Client: The target is 2-isopropylmalate synthase from Methanosarcinales: MGKGSKREQAITLKEVSVMTGNIITPTAAVKAIIDGEEHIEANTGVGPVDAALGTLESMLGERFKVKIRDFKIAAISGGSDALAEVIIGVEDENGRTVTARAAREDIVMASVEAFVTGINRLISIDR

The starting binder is a nanobody: QVQLVESGGGSVQAGGSLRLSCAASGYLPFNSGMAWFRQAPGKGDERVAVIARYSDYINYADSVKGRFTISQDNAKNTVYLQMNSLKPEDTALYYCASGVFRGGEWRYDNWGQGTQVTVSS

Where does it sit?

Consultant: Its site spans the target's Thr44, the loop residues Thr25, Gly45 and Val46, a helix face from Val49 to Glu57, and a strand from Lys67 to Phe71. Numbering is sequential along each chain, including the nanobody. Every gain, loss or lack of change I describe is computed rather than measured, as is every structure.

Client: What does the first substitution, Y27M in CDR1, do?

Consultant: Predicted binding is about unchanged, so the start remains our baseline. Tyr27 hydrogen-bonds to the target's Glu57 and Ile68 backbone. Methionine gives up those bonds but still lies against target Lys67 and Arg69 and reaches Glu91, which may compensate.

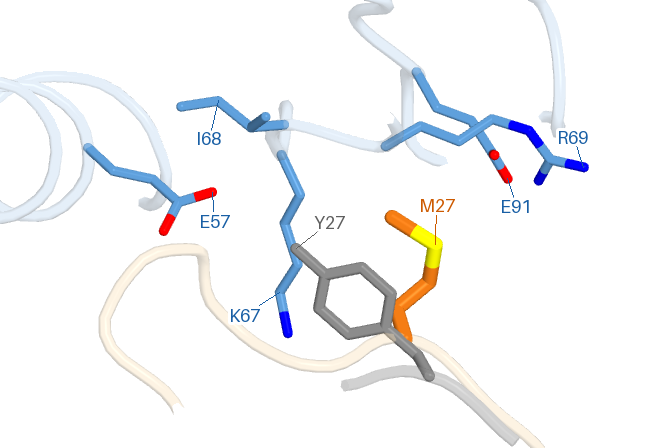
Y27M, with the old side chain gray, the new one orange, and target Glu57, Lys67, Ile68, Arg69 and Glu91 blue. In every panel, a dashed line is a polar contact in that particular model; some don't hold up in repeat predictions, and the text doesn't count them.

Client: And F101G in CDR3?

Consultant: It is predicted to impair binding. Phe101 covers target Thr25, Gly45 and Val46. Glycine has no side chain to cover them with, which may be why the variant cannot be placed reliably.

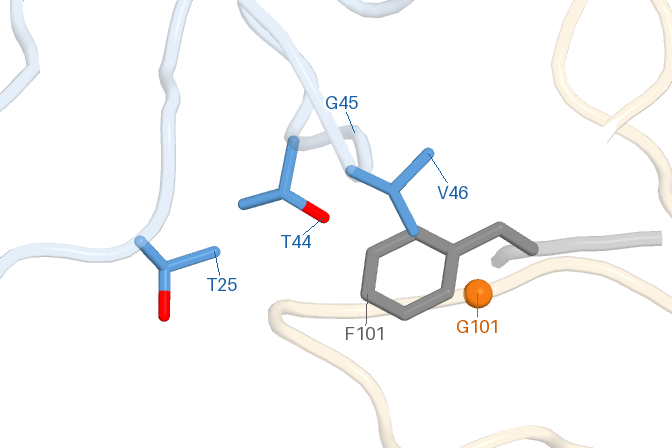
F101G beside target Thr25, Thr44, Gly45 and Val46.

Client: What about S55T in CDR2?

Consultant: It is about as likely to bind, by the model, so serine stays. Ser55 grazes target Val46, while threonine rests against Asp50, a contact with no evident benefit.

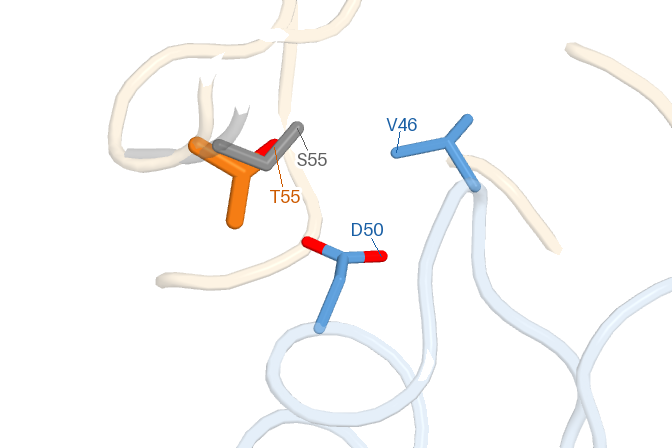
S55T with target Val46 and Asp50.

Client: The next round pairs F30M and N31D in CDR1.

Consultant: That variant is predicted to bind far more weakly and has no dependable pose. Phe30 nestles among target Asp50, Leu53, Ile68 and Phe71, while Asn31 skims the target's Asp50 and Glu57. Losing the ring could hurt, as could putting an acid beside acids.

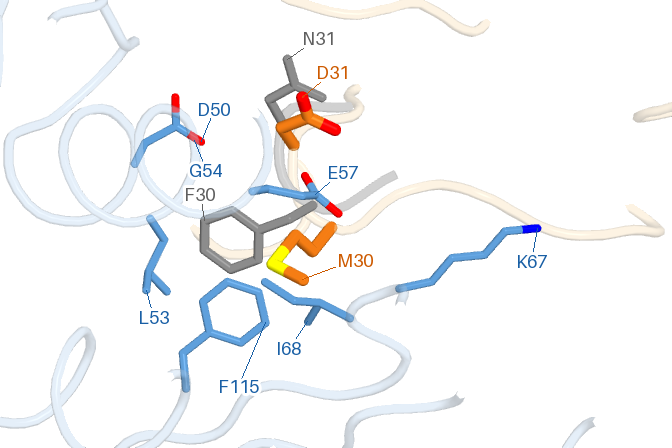
F30M and N31D overlaid on the earlier pose, near target Asp50, Leu53, Glu57 and Ile68.

Client: How does Y27W fare?

Consultant: It is predicted to improve binding and becomes the baseline. Tryptophan keeps the hydrogen bond to the target's Ile68 backbone and the packing against Lys67 and Arg69, and now leans on Glu57 instead of bonding to it. Its broader ring may cover these long side chains better than tyrosine or methionine does.

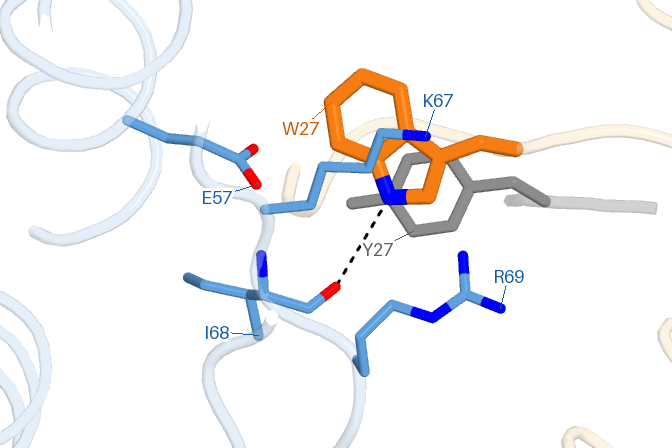
Y27W with target Glu57, Lys67, Ile68 and Arg69.

Client: What of Y54R with Y57R, in CDR2?

Consultant: The nanobody becomes far less likely to bind, by the model. Tyr54 rests on target Phe71 and Tyr57 on target Val46, and with arginines no clear pose emerges. Flexible, charged side chains probably suit these hydrophobic partners poorly, though neither substitution is isolated.

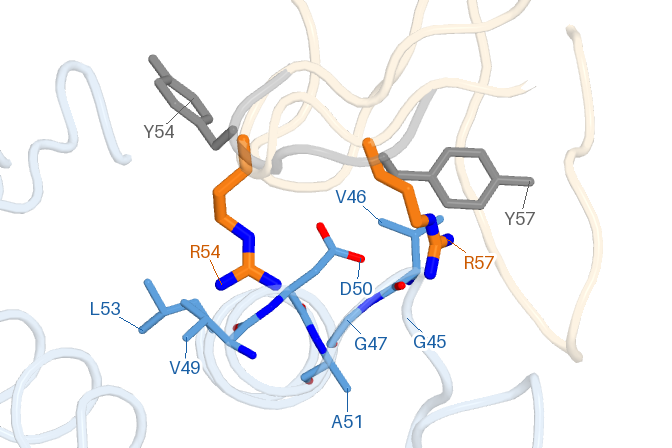
Y54R and Y57R overlaid on the earlier pose, near target Val46, Val49, Asp50 and Leu53.

Client: And F101W with G103K, in CDR3?

Consultant: Together they are predicted to impair binding. Phe101 spans target Thr44, Gly45 and Val46, whereas tryptophan meets only Val46. Lys103 finds no lasting partner, and the backbone hydrogen bonds from binder positions 103 and 104 to target Thr44 disappear. Added bulk at either position may lift the loop away.

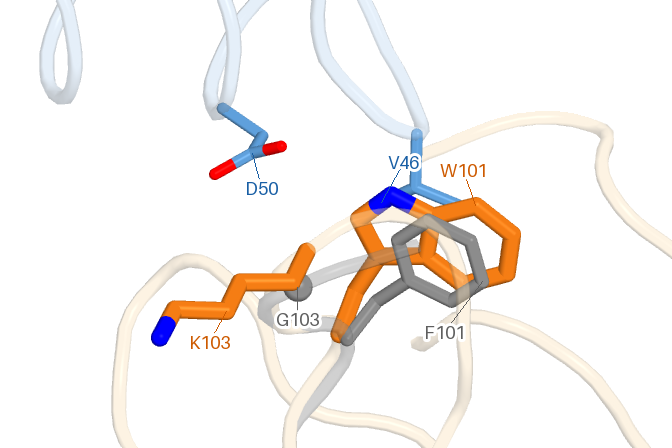
F101W and G103K near target Val46 and Asp50, with the old binder overlaid on the new pose.

Client: What does Y54M do alone?

Consultant: It is predicted to impair binding severely, leaving the placement uncertain. Methionine is hydrophobic too, so the contact with target Phe71 seems to need more than that, perhaps tyrosine's flat ring or its hydroxyl.

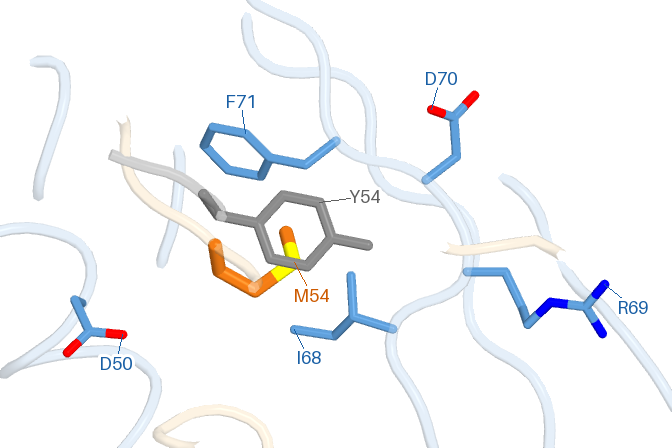
Y54M with target Asp50, Ile68, Arg69, Asp70 and Phe71.

Client: And Y57G alone?

Consultant: This design is far less likely to bind, by the model, and lacks a trustworthy pose. Glycine removes the ring lying on target Val46, suggesting that covering this valine matters.

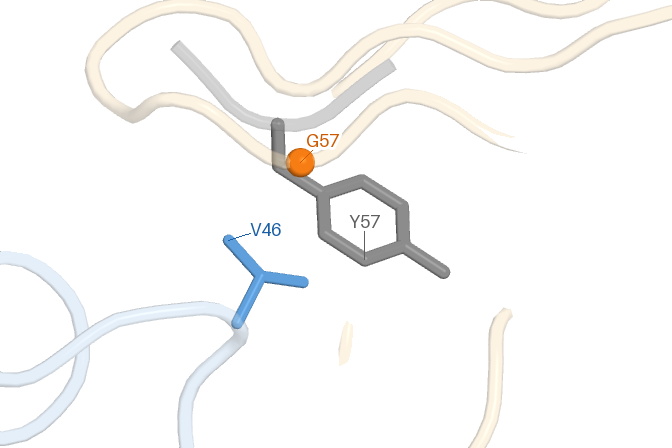
Y57G beside target Val46.

Client: Next come S55Q in CDR2 and W106Y in CDR3.

Consultant: The pair is predicted to improve binding, and both join Trp27 in the baseline. Where serine only brushes target Val46, the longer glutamine packs against Val46 and Asp50. Tyr106 keeps tryptophan's contact with that valine. Either the added reach or the smaller ring could be responsible.

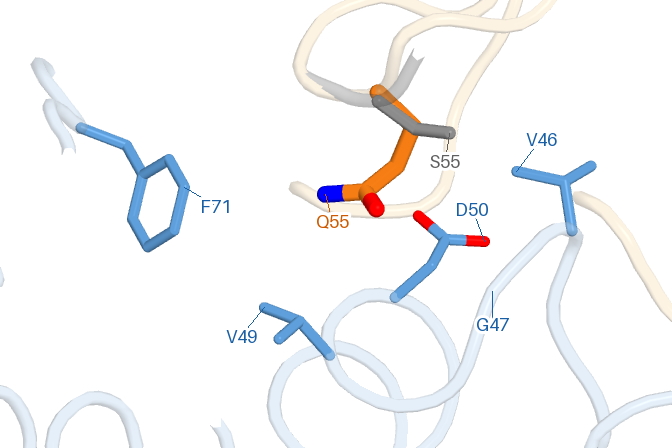
S55Q with target Val46, Gly47, Val49, Asp50 and Phe71.

Client: What follows from Y106H?

Consultant: The variant is predicted to bind much more weakly, with no settled pose. Tryptophan and tyrosine both lie against target Val46, and histidine may be too small and polar to replace them.

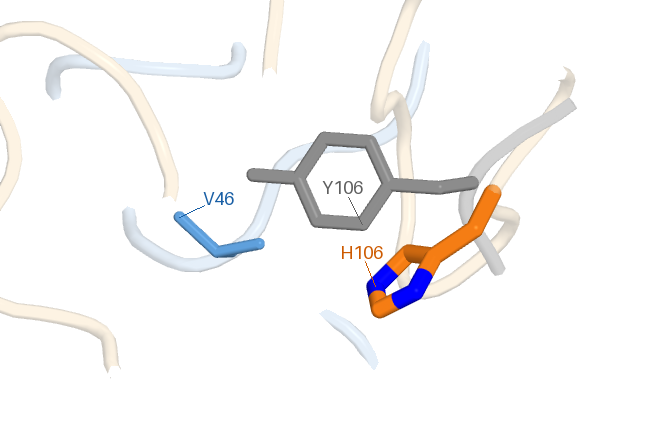
Y106H overlaid on the earlier pose, beside target Val46.

Client: How about F30L with Y57F?

Consultant: These are predicted to impair binding greatly, and no reliable pose remains. Leucine replaces the ring lodged among target Val49, Asp50, Leu53, Ile68 and Phe71, while position 57, over target Val46, loses its hydroxyl. Both substitutions look conservative, and this round cannot separate their effects.

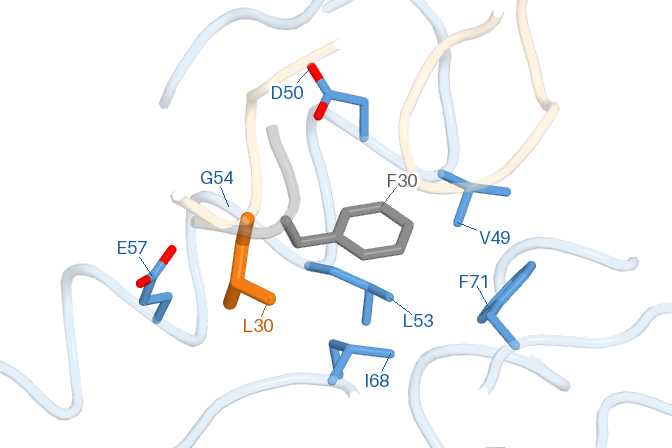
F30L among target Val49, Asp50, Leu53, Glu57, Ile68 and Phe71.

Client: And F101L with G103S?

Consultant: That design is less likely to bind, by the model. Leucine retains target Thr44, Gly45 and Val46 but loses Thr25. Serine merely brushes target Thr44, where Gly103 makes a backbone hydrogen bond. Shorter reach or lost backbone freedom could explain it.

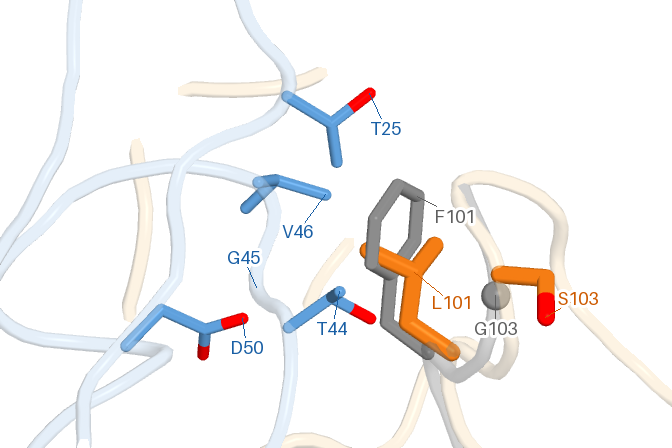
F101L and G103S with target Thr25, Thr44, Gly45 and Val46.

Client: What happens with N31V in CDR1?

Consultant: It is predicted to impair binding sharply. Asn31 sits against target Gly54, but valine holds no stable contact and the nanobody shifts. Trp27 picks up target Lys65, Val66 and Asp92, while Phe30 loses target Val49, Asp50 and its backbone bond to Glu57. Branched valine may fit poorly against the helix, and the new contacts apparently do not compensate.

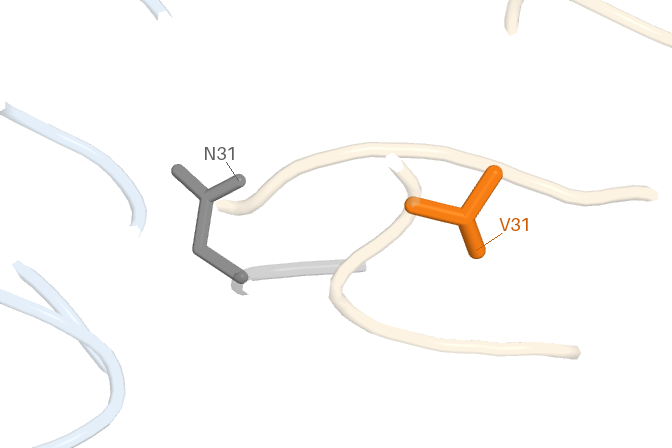
N31V, with the old binder overlaid on the new pose and no target residue close enough to draw.

Client: What about F30Y?

Consultant: By the model, it is far less likely to bind, and its placement is unclear. Tyrosine adds only a hydroxyl, but the largely hydrophobic patch around target Val49, Leu53, Ile68 and Phe71 probably offers that group neither room nor a partner.

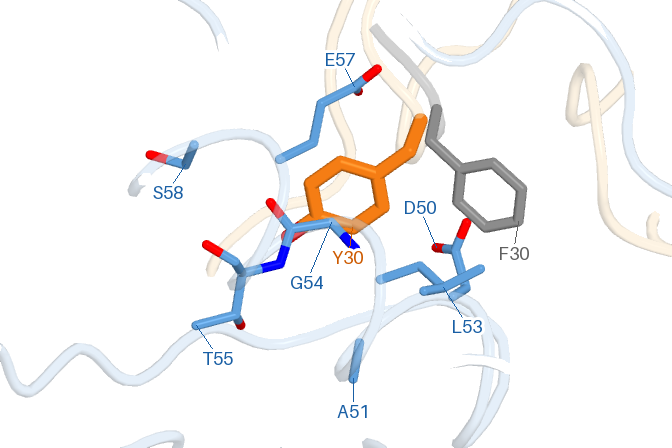
F30Y overlaid on the earlier pose, near target Asp50, Leu53, Gly54 and Glu57.

Client: And F101L with G103R?

Consultant: This pair is predicted to bind far more weakly. Leu101 keeps target Gly45 and Val46 but loses Thr25 and Thr44, and Arg103 lacks glycine's backbone bond to target Thr44. Trp27 gains packing on target Ile68 without rescuing it. Since the same leucine fares less badly with Ser103, arginine appears to add a penalty.

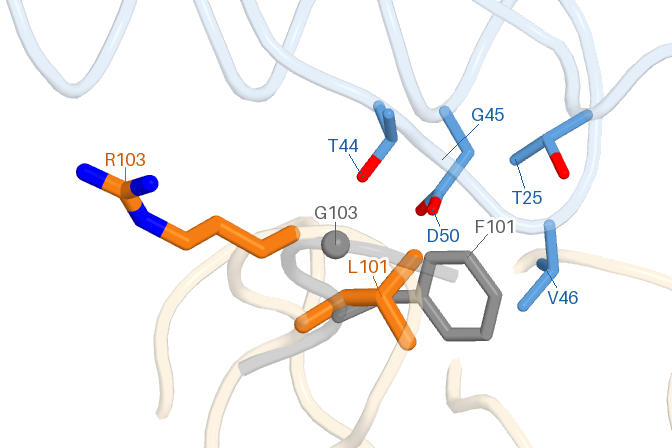
F101L and G103R with target Thr25, Thr44, Gly45 and Val46.

Client: How does P29H in CDR1 do?

Consultant: It is predicted to impair binding. Both residues only graze target Glu57, so contacts do not explain the result. Proline may help shape the loop.

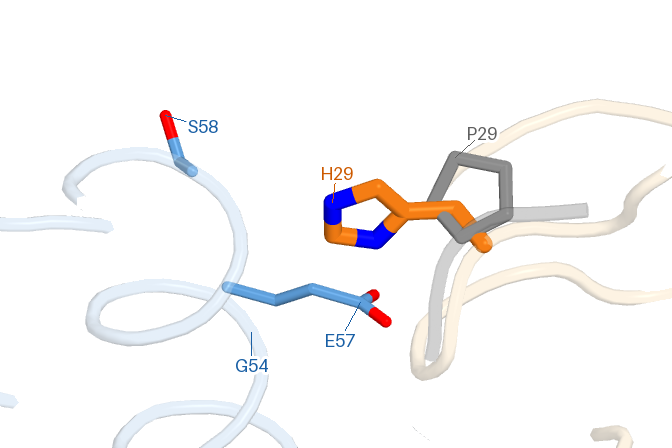
P29H near target Gly54, Glu57 and Ser58.

Client: And G104D in CDR3?

Consultant: The variant is predicted to bind more tightly and becomes the baseline. Glycine lightly touches target Thr25 and Thr44, and aspartate just skims Thr25, so the contacts leave this gain unexplained.

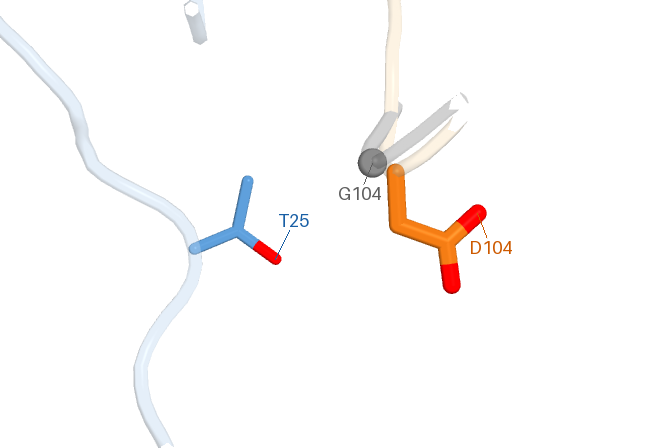
G104D beside target Thr25.

Client: Which design is best overall?

Consultant: The one carrying Y27W, S55Q, G104D and W106Y: QVQLVESGGGSVQAGGSLRLSCAASGWLPFNSGMAWFRQAPGKGDERVAVIARYQDYINYADSVKGRFTISQDNAKNTVYLQMNSLKPEDTALYYCASGVFRGDEYRYDNWGQGTQVTVSS

It is predicted to bind far more tightly than the start, with a confidently modelled interface.

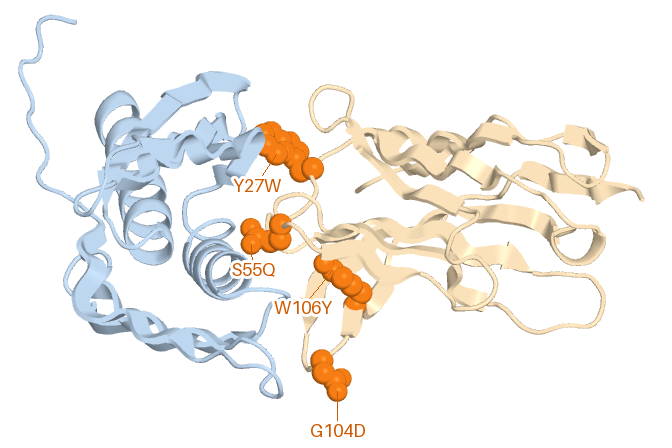
The whole final complex, with the target pale blue, the binder pale orange and side chains that differ from the start as orange spheres.

Client: So what does this target want from a binder?

Consultant: The predictions favor closely fitted aromatic rings. The binder's Phe30 sits between the target's helix and strand, and Tyr54 meets target Phe71 while hydrogen-bonding to the Arg69 backbone. Binder Tyr57, Phe101 and Tyr106 surround target Val46, joined by Gln55, though Gln55 and Tyr106 earn their credit only as a pair. Also favored in the binder are the broad Trp27 against target Lys67, Asn31 against the helix, and Gly103 with its backbone bond to target Thr44, along with Pro29 and Asp104 for less clear reasons.

They disfavor a hydroxyl on the ring at binder position 30, valine at 31, histidine at 29 or 106, and loss of the rings at 54, 57 or 101. Every joint replacement of Phe101 and Gly103 tried here is also predicted to impair binding.